The target is a calcineurin-like phosphoesterase domain-containing protein from Pseudomonadota.

Target sequence: MKIAIITDIHHGPKSHTKETGWDGLPAMEAFVDHANAIGADLVLDLGDHISDSDHATDVRAATEVANALARFNGPRYHVVGNHDVVNLSLADNEDIFGQSMASQVFDLGSARLILWQPDVDIGRPGGFAPTTDALPWLVETLKADTKPAIIATHVPLSGHSQIGNFYFQNNAQFSTYPDHAEVRRAVEATGNAAMWLSGHVHWNTVTPIAGIQHITIQSMSERFTTAPAAANAFAVLEIADGLADLTVHGNDPFHAKLTFGRSGDRPWLSPMGVFGSDEVAAERENA

Starting binder: MHLEFLDSLSGEVVTEPIPGRQYKIVIRVDEDDDDFDGDIEAFIYKVVRKLEDEGIYAQSVTIDYDEENKRYVFTFSVPEREIRKYEERIAQ

Predicted structure:
């Protein structure tokens, strides 16, 4: 199975790319041409289609993104990012992309794709709200089928270090949800997740936790790791024979070969308790 | 444009940058400033573009809010080499 992945395009006149407000249309066309040429089974779009400006501008910019991606010869799956909901409603995004922007699950044959879409509205300076209302659906969806799940969100839930990130190192409240640890524990308890794909943080990471491969994909347009040039990035993920082969193209190349399978089938030691805690002391006494 | 670089430890204007040290550029904007439309990220990237036009590549940004004065404080971290590049450019 081949998944072509694009994220954090940030199309529009307020794009953070210096040289012309970054016109991503040629880059999106190249991405779609590549996805078609390699025979990708699907396109996965992880959100932040636009750099928000105002409602009319955002409708035009998001429509240009949707039209460019619609040239792909197969199914497309979209999530919204925090920039996509500033001046556009979820209904606006649904009309533009031709998809419900509610959380959904899709059978891909050897795996499931779960689009989990908790609220991406982001406060300044407070950050994201907790995922409390959205989490029960994710847990019940994971429990309903033991097929390995690929979870796609705009925002990563790994809690990975932002050390060295231009924006998030010193502003980590904007990098993830405040309840990410609770979310991870609830998902891990199901044993059915295999992988978690996200954007938002505009750099490539792999953070394996409890048998789940947490991956962030580089932004198409961002420059955190490629200044002064845009990253010009997109990814191809190939899943076969219990392995995932990730290739990120562009100015920030990245490659990872990863184990793929439901986390419950992988031996993974639980973290040891706090050294010197009562739990550890009780274990010694019972020996 | 004349930029002032502050020592990250002392907060004083730098006259002799130390290799390997981090320095800062501090920009304060009142939340009701006419040049600030409330879009924090757009403002940060506007500053980044302006710094890049001066040949300065900041390594990080810190976003703070000063409750007493009702203003945002944006602090950009800059390595010593960027200060030297800027000083050499404006001296020409």

All structures and effects on binding here are computed predictions, not measurements.

The first variant pairs A58->W with S60->D. In the starting binder, loop residue A58 only grazes target F166, while S60 on strand 3 rests against it. If both mutations go ahead, the starting design is predicted to remain much the better binder. The variant cannot be placed reliably on the target, so no contacts show whether the added bulk or the added charge is responsible.

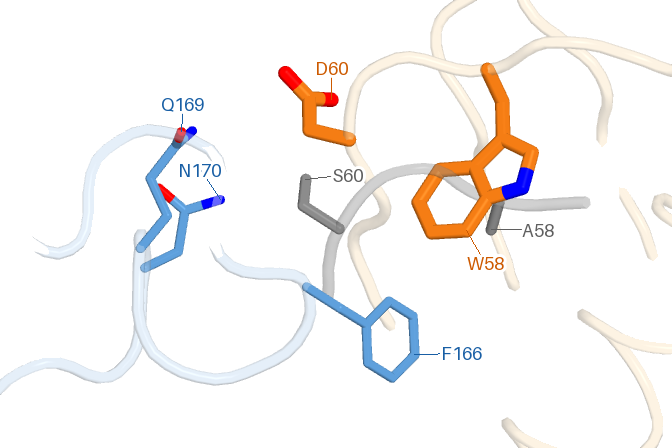
A58->W and S60->D, with old side chains gray, new ones orange, and target F166, Q169 and N170 blue. These views use one predicted model apiece and draw its polar contacts as dashes; a bond that most other predictions lack is treated as absent in the text.

E52->Y replaces a helix 1 glutamate that forms a salt bridge with target R223. The computed verdict on binding is strongly unfavorable. No dependable complex emerges, plausibly because a neutral aromatic ring cannot supply the charge that pairs with arginine.

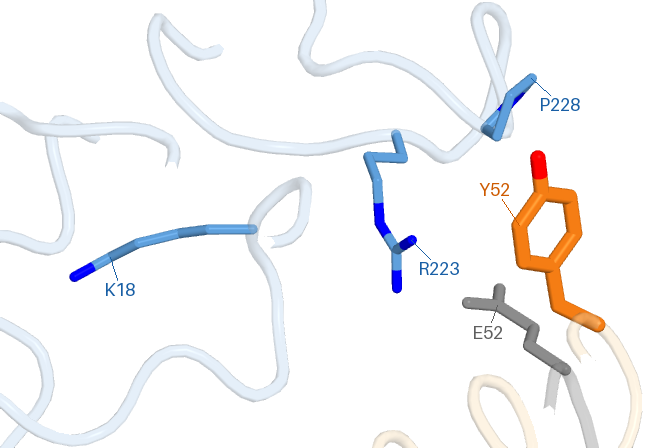
E52->Y beside target K18, R223 and P228.

D39->R and A58->Y alter binder loop positions: D39 sits near the similarly charged target D52, and A58 brushes target F166. Once both are introduced, predicted binding becomes far weaker. Arginine could in principle relieve the repulsion, but the binding geometry is too uncertain to judge either mutation separately.

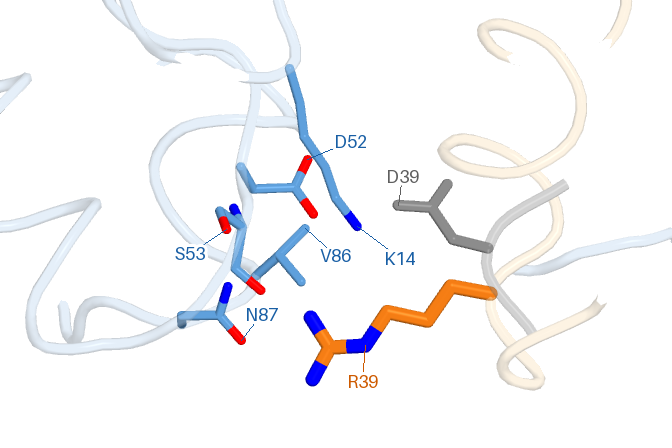
D39->R, overlaid on the earlier design's pose, near target K14, D52 and S53.

I63->E puts a charge on strand 3, where isoleucine lies against target Y167 and N171 and its backbone hydrogen-bonds to N171. With this mutation, the variant is expected to outperform the starting design, and it becomes the current lead. E63 keeps the backbone bond, hydrogen-bonds to Y167 and takes over the salt bridge to target R124 from binder E41. Binder V61 also gains packing against Y167 as E41 loses it. This patch seems to favor a side chain that can satisfy its polar groups.

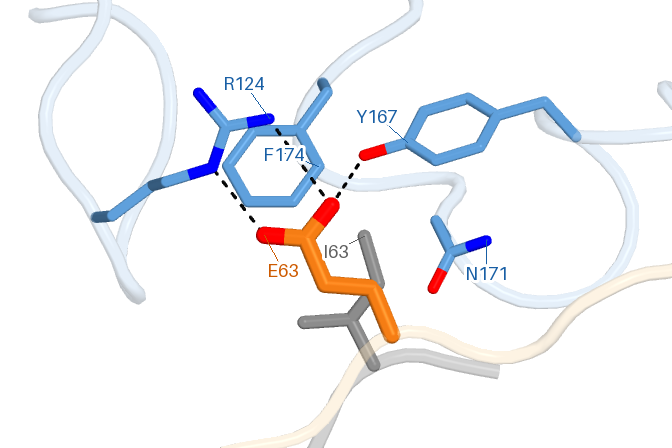
I63->E among target R124, Y167, N171 and F174.

Y45->T shrinks a helix 1 residue that contacts target H16 and E222 and hydrogen-bonds to the latter. The predicted effect on binding is about neutral, and the current lead keeps Y45. T45 still touches H16, and binder R49 gains a hydrogen bond to the backbone of target E19. The E222 contact appears dispensable.

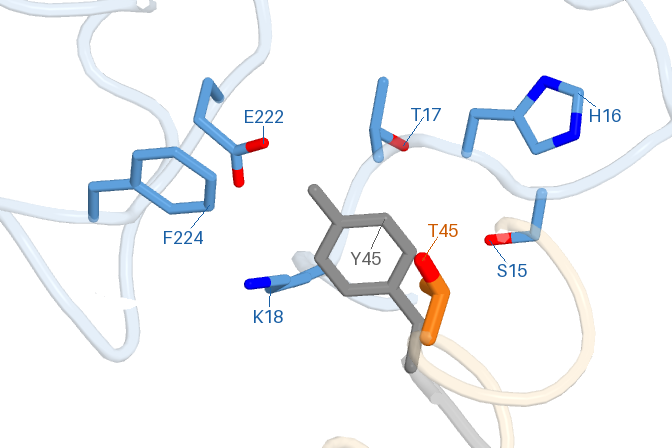
Y45->T near target H16, E222 and F224.

T62->K changes a strand 3 threonine that lies against target N170 and hydrogen-bonds to it. Once lysine is in place, the design is modelled as a tighter binder and becomes the current lead. K62 stays against N170 and bonds to its backbone, perhaps because the longer side chain can reach the carbonyl. Elsewhere, binder E63 picks up contact with target F174, and binder R49 no longer sits close to the positive charge of target R223.

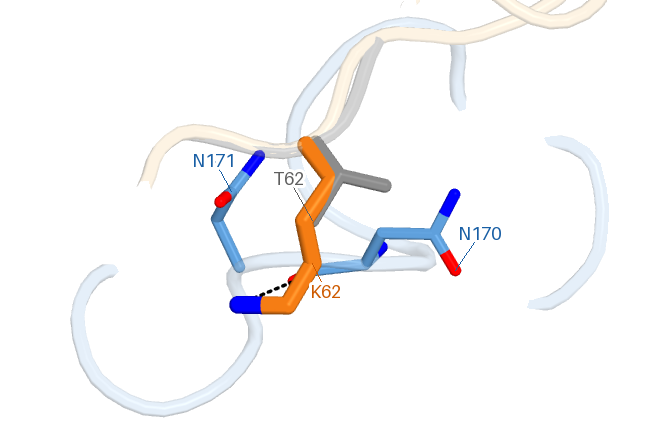
T62->K beside target N170 and N171.

S60->Y enlarges the strand 3 serine, which in the current lead hydrogen-bonds to target N170. If this goes ahead, the current lead is expected to stay the better binder by a wide margin. The variant has no convincing bound arrangement. The position may need a small hydrogen-bonding group held close to the backbone.

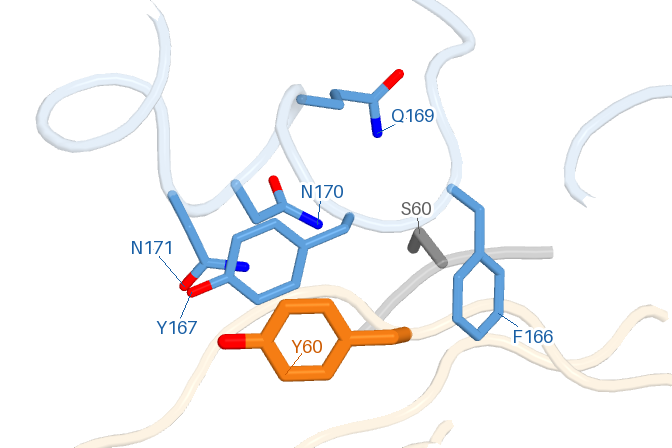
S60->Y, superimposed on the earlier design's pose, near target F166, N170 and N171.

Y45->N swaps the helix 1 ring lying against target H16 and E222 for a small amide. The computed call is roughly neutral, so the current lead stands. N45 hardly reaches H16. Binder D37 loses its salt bridge to target K14, while binder D39 is no longer near target D52. Those changes may offset each other, and again the ring seems unnecessary.

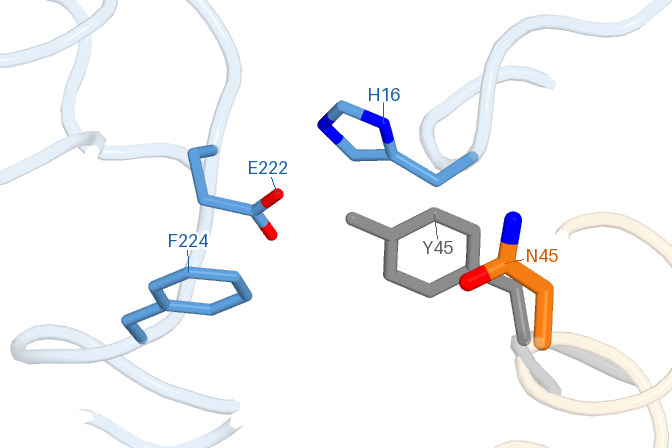
Y45->N with target H16, E222 and F224.

V61->N makes a strand 3 side chain polar. The valine nestles against target F166 and Y167, while its backbone hydrogen-bonds to the F166 backbone and to target N171. With asparagine introduced, the design becomes a far weaker predicted binder. The backbone bonds and F166 contact survive, but the binder shifts, and both its N61 and I44 lack the former packing against Y167. An amide is probably a poor partner for this aromatic surface, since burying it means stripping away water.

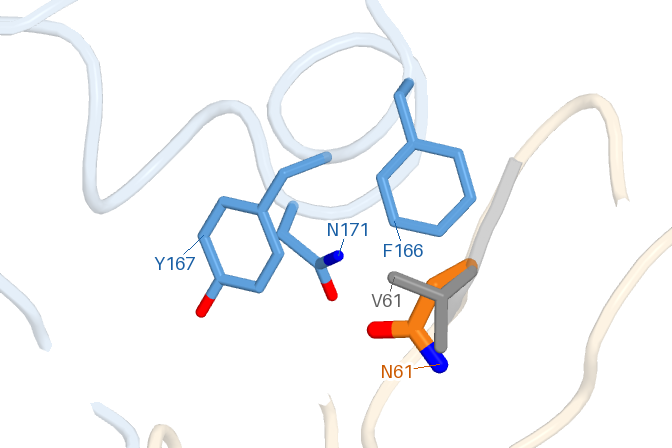
V61->N against target F166, Y167 and N171.

D37->E comes together with K62->Y. Binder loop residue D37 pairs with target K14, and K62 bonds to the backbone of target N170. If both are made, the current lead is predicted to remain the better binder. E37 only skims K14, Y62 touches N170 without the hydrogen bond, and binder E63 loses packing against target Y167 and F174. The lost polar contacts may explain the decline, though neither mutation is isolated.

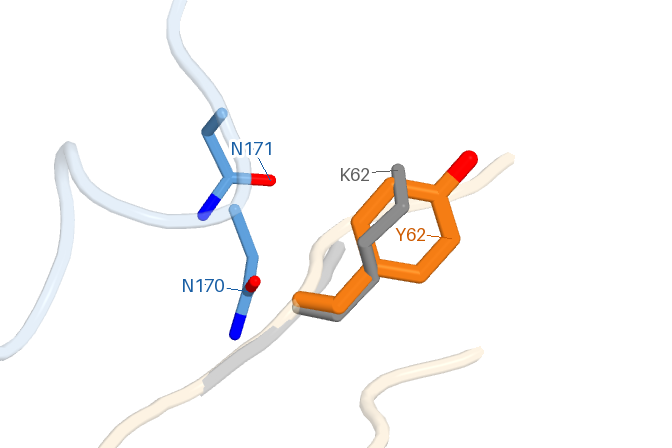
K62->Y next to target N170 and N171.

Y45->H and E52->W both fall on helix 1, where Y45 meets target H16 and E222 and E52 pairs with target R223. Their predicted effect on binding is strongly unfavorable. No trustworthy placement is found. Losing the acid at binder position 52 would fit the E52->Y result, although histidine may contribute too.

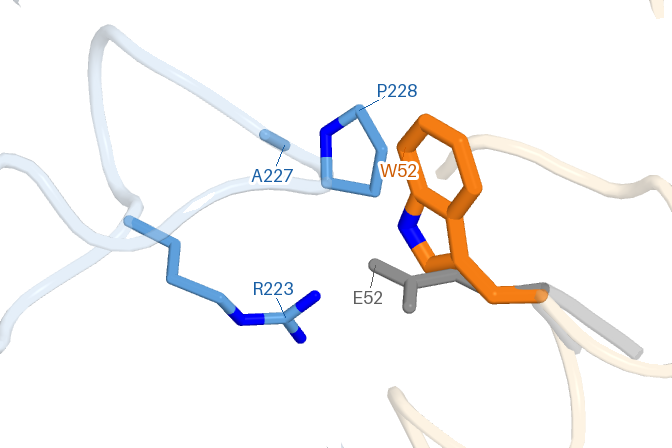
E52->W, laid over the earlier design's pose, near target R223, A227 and P228.

E41->Q and K62->Q trade charges for amides. On helix 1, E41 hydrogen-bonds to target H83, while K62 bonds to the target N170 backbone. Once both are introduced, the design is expected to bind more weakly. Q41 makes only glancing contact with target H83 and R124, and Q62 rests on N170 without bonding to it. Either missing hydrogen bond could account for the loss.

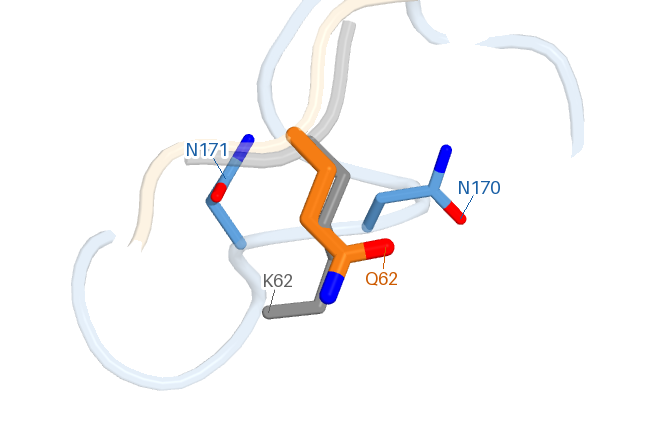
K62->Q alongside target N170 and N171.

I40->P and R49->N change helix 1, where I40 leans on target R124 and R49 scarcely reaches target E19. If both go ahead, the variant is predicted to outperform the current lead, so it takes over. P40 keeps the R124 contact and N49 hydrogen-bonds to target R223, although binder E63 gives up its packing against target Y167 and F174. Proline often suits the start of a helix, and a neutral amide is a natural partner for arginine, so either mutation could be helping.

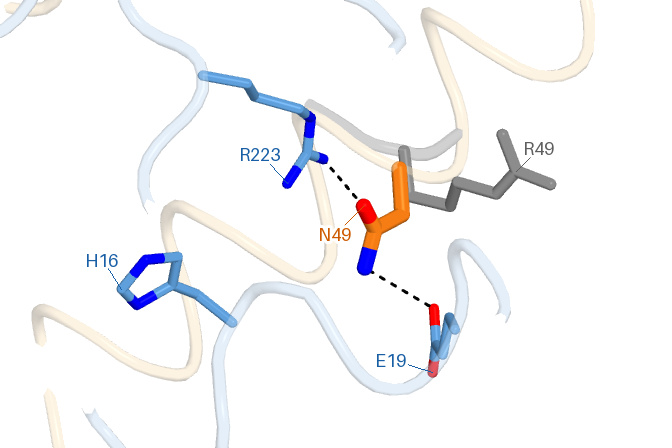
R49->N near target H16, E19 and R223.

Y45->W is paired with S60->A, replacing the tyrosine against target H16 and E222 and the serine bonded to target N170. The computed call on binding is strongly unfavorable, and neither mutation is kept. W45 spreads across target H16, F166, E222, R223 and F224, but A60 only grazes F166 and N170. Both positions lose their hydrogen bonds, and binder Y57 loses contact with target A227. Removing the serine hydroxyl may be costly, or tryptophan's bulk may disturb the fit.

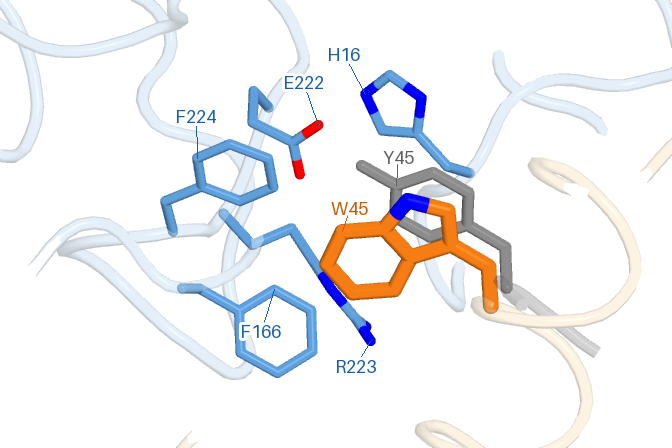
Y45->W among target H16, F166, E222, R223 and F224.

The best design carries I40->P, R49->N, T62->K and I63->E. Its interface is confidently modelled, and it is predicted to bind far better than the start.

Final binder: MHLEFLDSLSGEVVTEPIPGRQYKIVIRVDEDDDDFDGDPEAFIYKVVNKLEDEGIYAQSVKEDYDEENKRYVFTFSVPEREIRKYEERIAQ

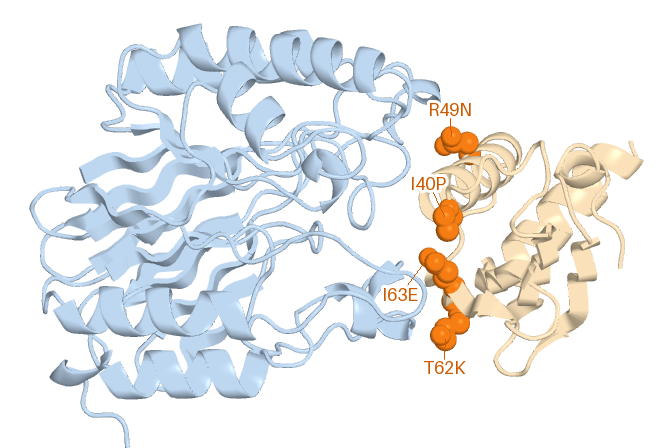
The final complex, with the target pale blue, the binder pale orange and side chains that differ from the start as orange spheres.

The predictions favor a binder whose strand 3 hydrogen-bonds through its backbone to target F166 and N171, with nonpolar binder residues I44, V48 and V61 covering the target's F166 and Y167 patch. Around that core, they favor well-matched polar groups on the binder: serine at 60 and lysine at 62 for target N170, glutamate at 63 for target R124 and Y167, and glutamate at 52 for target R223. Binder P40 and N49 are supported only as a pair, and the case for keeping E41 against target H83 also rests on a double mutation.

Binder position 45 tolerates smaller polar residues, while histidine and tryptophan there appear only in pairs that fare poorly. The predictions argue against a polar side chain at 61, an aromatic ring in place of the acid at 52, and replacing the serine at 60, most clearly with a bulky residue.